Mutations in a nanobody against a DUF3489 domain-containing protein

The starting design was a nanobody (VHH) modelled against a DUF3489 domain-containing protein from Caulobacteraceae.

Target sequence: MMNQNNMKPAGEGASQPARFSKISQVVALLRRPEGATAAQIMAATGWQAHSVRGAIAGQIRKKLGLTVATEKVGGLTVYRITAA

Starting nanobody: EVQLLESGGGEVQPGGSLRLSCAASGFTVSNYIMSWYRQAPGKQREWVSTILPDGSINYAESVKGRFTISRDNAKNTLYLQMSSLRAEDTAVYYCAKYDFGPGGSRPGGVREYWGQGTLVTVKP

The predicted pose of the binder on its target:
Amino acid sequence: MMNQNNMKPAGEGASQPARFSKISQVVALLRRPEGATAAQIMAATGWQAHSVRGAIAGQIRKKLGLTVATEKVGGLTVYRITAA
Amino acid sequence: EVQLLESGGGEVQPGGSLRLSCAASGFTVSNYIMSWYRQAPGKQREWVSTILPDGSINYAESVKGRFTISRDNAKNTLYLQMSSLRAEDTAVYYCAKYDFGPGGSRPGGVREYWGQGTLVTVKP
Repeated sequence: MMNQNNMKPAGEGASQPARFSKISQVVALLRRPEGATAAQIMAATGWQAHSVRGAIAGQIRKKLGLTVATEKVGGLTVYRITAA
Repeated sequence: EVQLLESGGGEVQPGGSLRLSCAASGFTVSNYIMSWYRQAPGKQREWVSTILPDGSINYAESVKGRFTISRDNAKNTLYLQMSSLRAEDTAVYYCAKYDFGPGGSRPGGVREYWGQGTLVTVKP
């Protein structure tokens, strides 16, 4: 069944386990106009770099259906949720 | 209108120090990713350092421990304090501003603004 590739307009508000609470923190960082580097996400979550990449690929891109751009900005690799 | 005006360049002896300034107008420096780049004669422009809105700072390996990026909100100015200067630091230094547009625009929506540069010459 083709669900339109639209995210639900309602924000995320549901209570979640500790890992999902950190996913919400990462989403908030990625929604900033400047996005976030892996190091900033690691500092905010306490995760190692591979866990950051895994969360972006799995929970954020696949499960939440969010588009996350990876861009080179000012000599740094920056992850950023792009707006429709 | 966004403008970036670098100053503070000049000639310096090896091992010397200089502080570069980038006076910004049209935006608030602390709200944006800001960078220093340099371009030596005959070379490609090279990244030097970046400061993010949250204060996170990064340096190219070639300048770590010798250069310090900072900003002054009251003067709306980005700085590069350079010390232990070497001949290979001779270059035109540019400041850059990155703008992502409102609402986290589409991929490729990053705009770059550049100053005209200020020349640093480290004498032999």

The binder sat around target residues V73 to L76, where its W47, T50 and Y98 all hydrogen-bonded to the backbone of loop residue G74. From CDR3, F100 lay against target P33, E34, V73 and R80. From CDR2, D54 formed a salt bridge with target R32 and a hydrogen bond with Q40. All structures and effects on binding described here were computed, not measured. Mutations were always in the binder, each made on the baseline, meaning the best design so far.

Variant 1. S56L replaced a CDR2 serine that grazed Q40 in a target helix. The predicted outcome was a large loss of affinity. No reliable pose emerged, though a bulky nonpolar group may have suited this polar edge poorly.

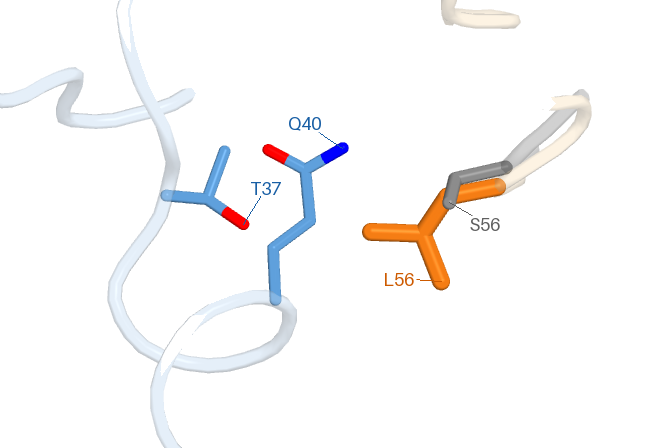
S56L beside target T37 and Q40, with the old side chain gray, the new one orange and target residues blue. Only one of the repeated predictions is pictured each time, with dashes for its possible hydrogen bonds; the description keeps to bonds found in a majority of the models.

Variant 2. Y98V and F100L shrank two CDR3 aromatics, which had covered target V73 and G74 (Y98) and P33, E34, V73 and R80 (F100). The computed verdict was a greatly impaired binder. It could not be placed confidently. Valine lacks the hydroxyl available to bond with G74, a plausible but unisolated cause.

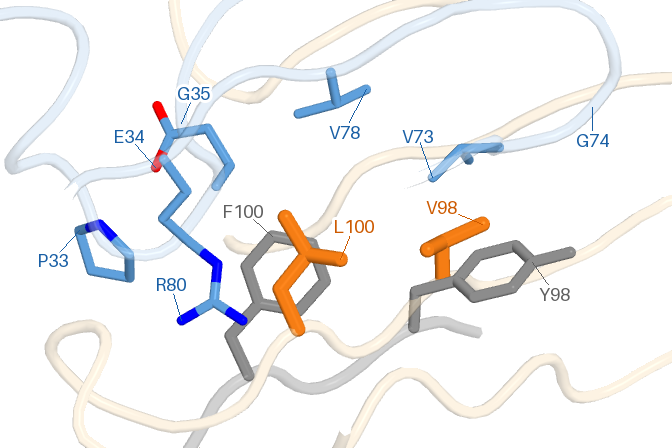
Y98V and F100L among target P33, E34, V73, G74 and R80.

Variant 3. N58V changed a CDR2 contact with target L76, and S105Y a CDR3 residue brushing target R80, T82 and A83. Computed against the baseline, the result was flat for binding. V58 still met L76 and Y105 found no lasting partner, so the ring probably added little. Neither was kept.

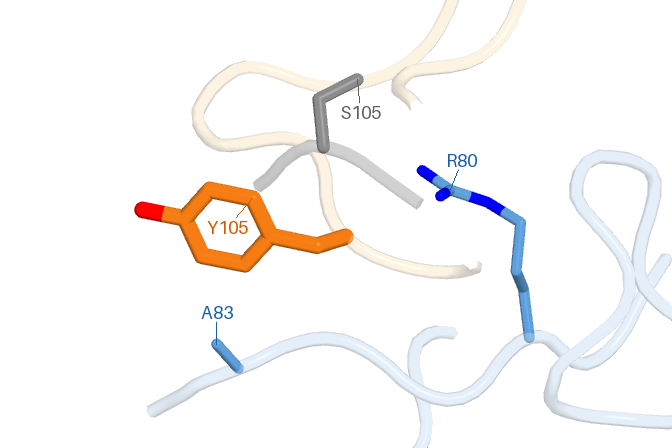
S105Y near target R80 and A83.

Variant 4. F100Y added a hydroxyl to the ring lying on target P33, E34, V73 and R80, while G104E replaced a glycine whose backbone bonded to R80. Engagement was predicted to be preserved. Y100 held only R80, which E104 scarcely reached, so the contacts did not explain the tolerance. The baseline stood.

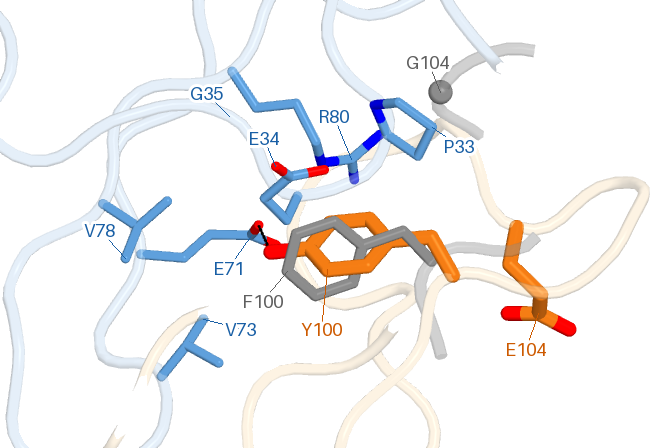
F100Y and G104E with target P33, E34, V73 and R80.

Variant 5. S56E put an acid where serine had lightly touched target Q40. Modelled binding came out weaker than for the baseline, with no dependable pose. Since leucine also fared badly, size may have mattered here.

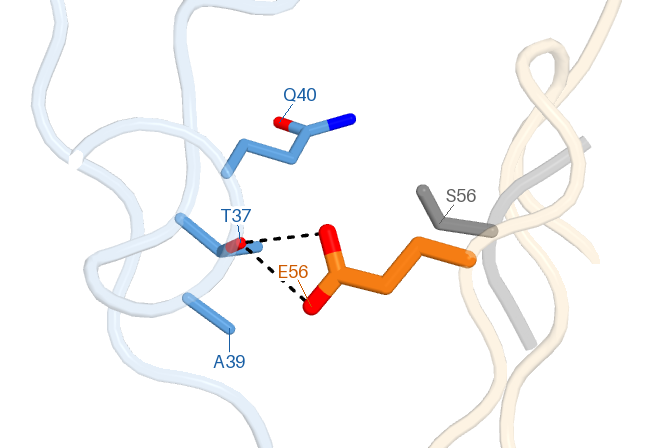
S56E beside target T37, A39 and Q40.

Variant 6. F100K swapped the ring against target P33, E34, V73 and R80 for a flexible cation. The prediction was a loss of affinity, and the pose was uncertain. Lysine might have paired with E34, but probably offered less packing surface and an unwelcome charge near R80.

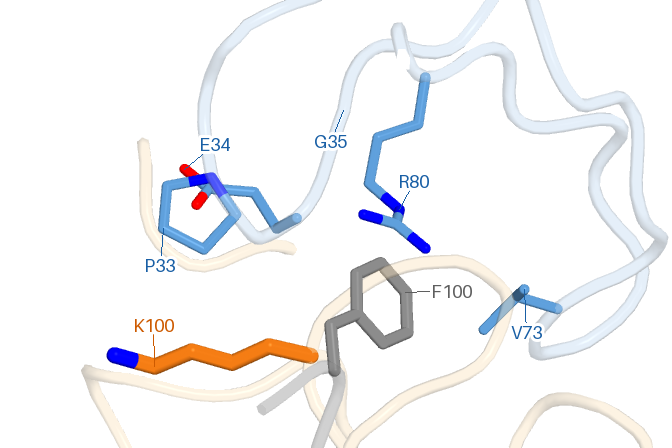
F100K among target P33, E34, V73 and R80.

Variant 7. F100D placed an acid in that same patch, and G108K replaced a CDR3 glycine whose backbone bonded to target E71. The verdict was a much poorer predicted binder, lacking a settled pose. Lost nonpolar packing or a less flexible loop could have been responsible.

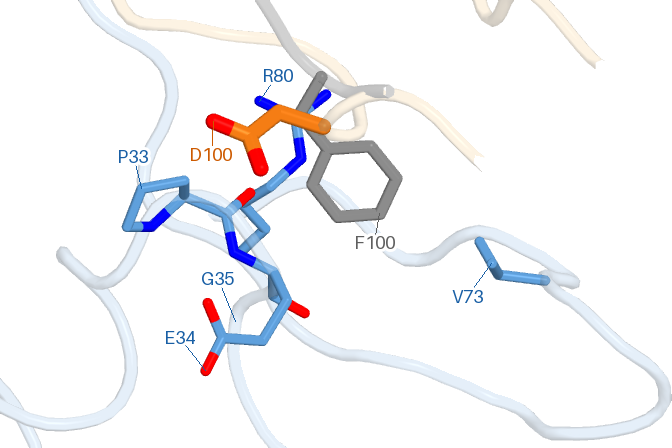
F100D laid onto the earlier design's pose, with target P33, E34, V73 and R80.

Variant 8. L52R and P53I altered CDR2, where leucine had skimmed target T37, Q40 and L76 and proline had rested on E34. The computed effect was negative for binding. No trustworthy pose was available to explain it, and the two mutations were not separated.

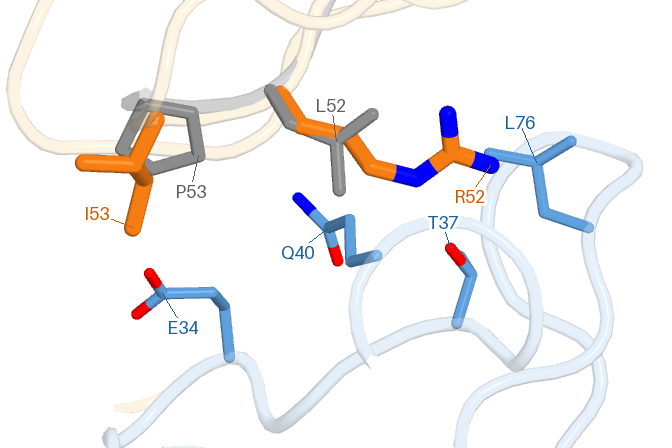
L52R and P53I overlaid on the earlier design's pose, with target E34, T37, Q40 and L76.

Variant 9. Y98F removed the hydroxyl from the residue bonded to target G74, and F100D removed the ring on P33, E34, V73 and R80. Engagement was expected to be severely impaired. Placement was again unreliable. Both variants carrying D100 fell far, suggesting a poor site for a small acid, although neither tested it alone.

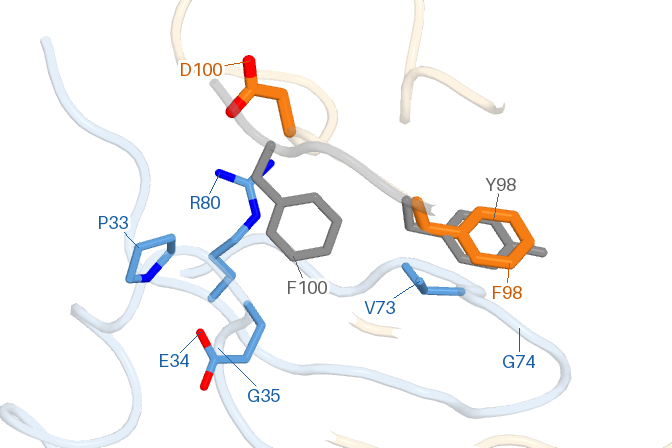
Y98F and F100D superimposed on the earlier design's pose, with target E34, V73, G74 and R80.

Variant 10. N31S changed a CDR1 residue with no stable target contact, and F100L replaced the ring on target P33, E34, V73 and R80. Predicted binding came out stronger, and this became the baseline. L100 kept all those partners but P33, S31 stayed free, and binder V110 gained packing on target E71. Leucine apparently supplied enough nonpolar surface, which cast suspicion on Y98V in variant 2, but neither mutation could be credited alone.

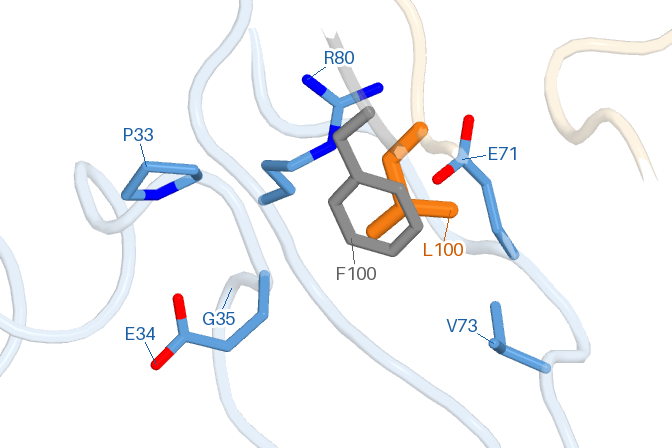
F100L with target P33, E34, E71, V73 and R80.

Variant 11. P53I alone replaced the proline resting on target E34. The predicted outcome was a gain of affinity, and the mutation was carried forward. I53 still met E34, while binder L52 now packed against target Q40 and L76, and V110 against V73. Three binder-to-target contacts disappeared: I33 to E34, the D54 salt bridge to R32, and an S56 hydrogen bond to Q40. Removing proline may have let CDR2 settle more closely, making L52R the likelier problem in variant 8.

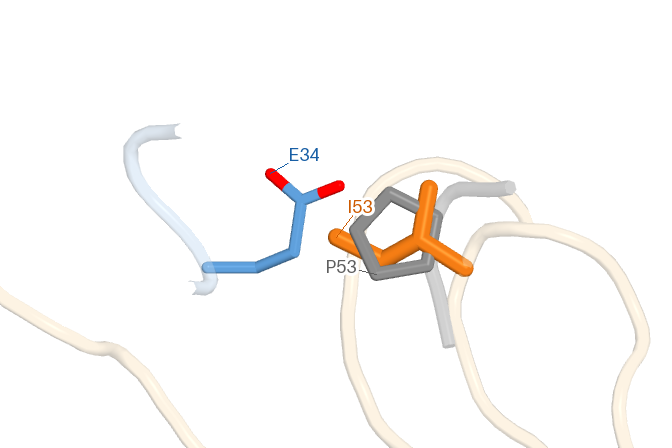
P53I beside target E34.

Variant 12. L52I moved the branch point of the side chain now lying on target Q40 and L76. The computed verdict was a greatly impaired binder. I52 only grazed target E34, T37, Q40 and L76, suggesting that the fit depended on leucine's shape as well as its hydrophobicity.

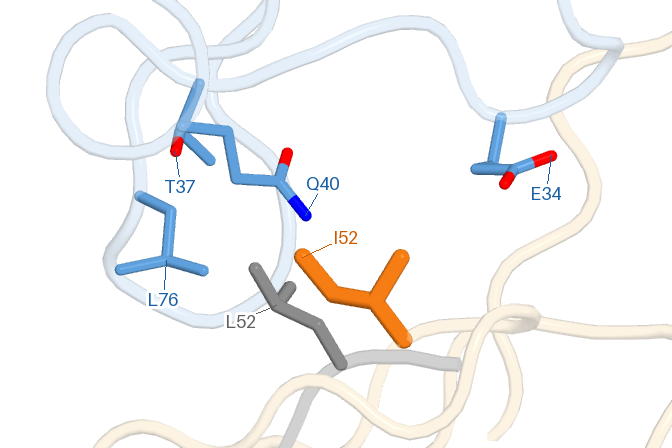
L52I with target E34, T37, Q40 and L76.

Variant 13. I57T changed a CDR2 residue without a persistent target contact, and L100F restored the ring where leucine had touched target E34, V73 and R80. The computed result was positive for binding, and both entered the baseline. T57 stayed unengaged, while F100 regained P33. Binder I33 recovered target E34 and P107 packed against A69 and T82, although V110 left E71 and V73 and G101 lost a backbone bond to R80. The broader ring may have reseated CDR3, but its share was not isolated.

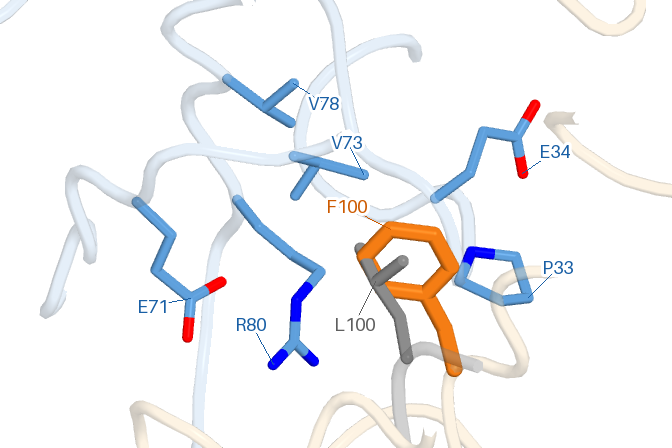
L100F among target P33, E34, V73 and R80.

Variant 14. D54L removed a hydrogen-bond partner of target Q40, and G101W enlarged a CDR3 glycine that brushed target P33. Engagement was predicted to be much reduced. L54 merely skimmed target R32. The W101 backbone bonded to R80 and binder V110 met E71, but P107 lost its packing and G108 its bond to E71. Both the missing polar contact and a displaced CDR3 were plausible causes.

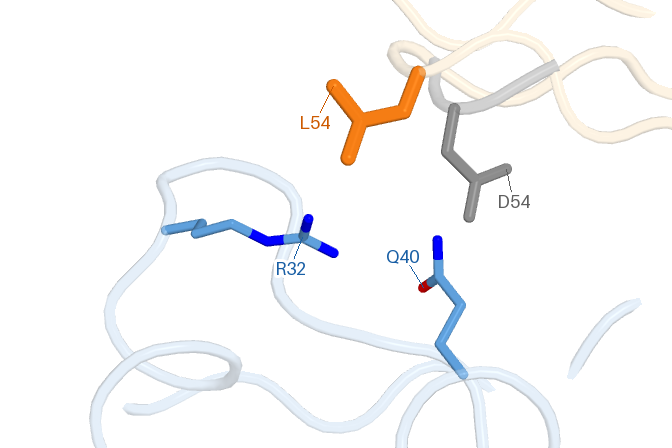
D54L near target R32 and Q40.

Variant 15. G109D and V110H changed CDR3 residues in marginal contact with target E71 and R80, and for V110 also V73. Modelled binding came out weaker than for the baseline. D109 remained marginal, H110 had no steady partner, and binder Y98 lost its bond to target G74. The pair may have shifted the loop enough to disturb that anchor.

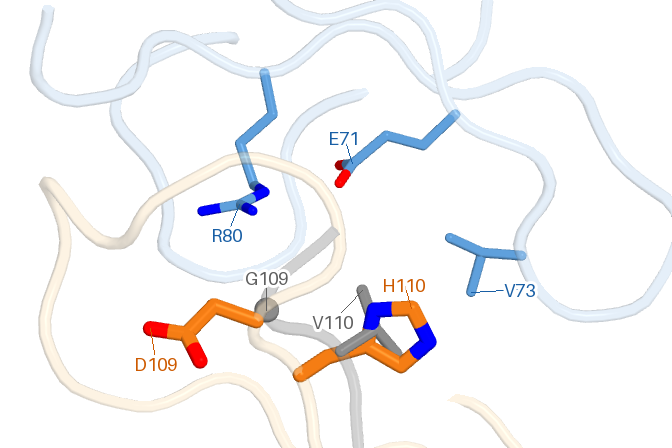
G109D and V110H with target E71, V73 and R80.

Variant 16. T50V exchanged hydroxyl for methyl in a CDR2 residue that had bonded to the target G74 backbone and touched L76. The predicted outcome was a loss of affinity. V50 packed against G74 and L76 without the bond, and binder W47 lost L76. Because the two side chains are similar in size, the hydroxyl probably made the difference.

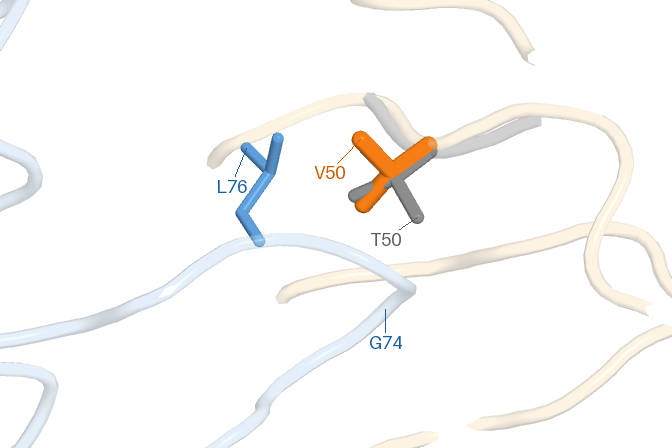
T50V beside target G74 and L76.

The best design was variant 13, carrying N31S, P53I and I57T, with F100 restored. Its modelled interface was confident, and its predicted binding was far better than at the start.

Final nanobody: EVQLLESGGGEVQPGGSLRLSCAASGFTVSSYIMSWYRQAPGKQREWVSTILIDGSTNYAESVKGRFTISRDNAKNTLYLQMSSLRAEDTAVYYCAKYDFGPGGSRPGGVREYWGQGTLVTVKP

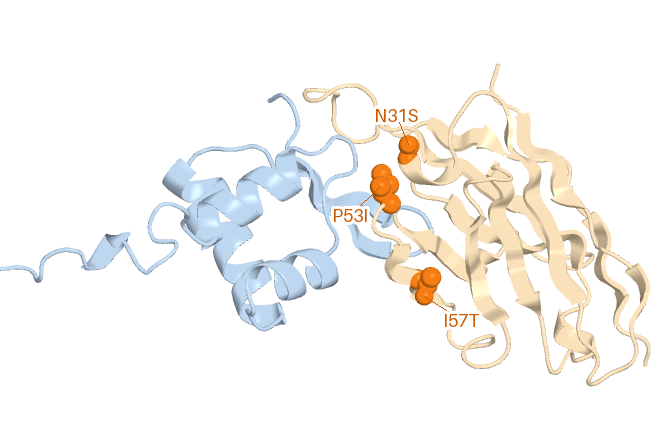
The whole final complex, with the target pale blue, the binder pale orange and side chains that differ from the start as orange spheres.

Overall, the predictions favored a binder that hydrogen-bonded to the target G74 backbone through W47, T50 and Y98, while covering V73 and L76 with nonpolar surface. In CDR2 they favored threonine at 50, leucine at 52 against target Q40 and L76, isoleucine over proline at 53, and a small serine at 56. The best design also kept D54 as a polar partner for Q40.

In CDR3 they favored a large uncharged side chain at 100, with phenylalanine reaching the most partners and leucine or tyrosine tolerated in the pairs tried. P107 on target A69 and T82, and the G108 backbone on E71, completed the interface. The changes to avoid were charge at 100, leucine or glutamate at 56, isoleucine and probably arginine at 52, and loss of the hydroxyl at 50 or, less certainly, 98. Bulky or charged replacements for glycines 101, 108 and 109 were also disfavored, though each was tried only alongside another mutation.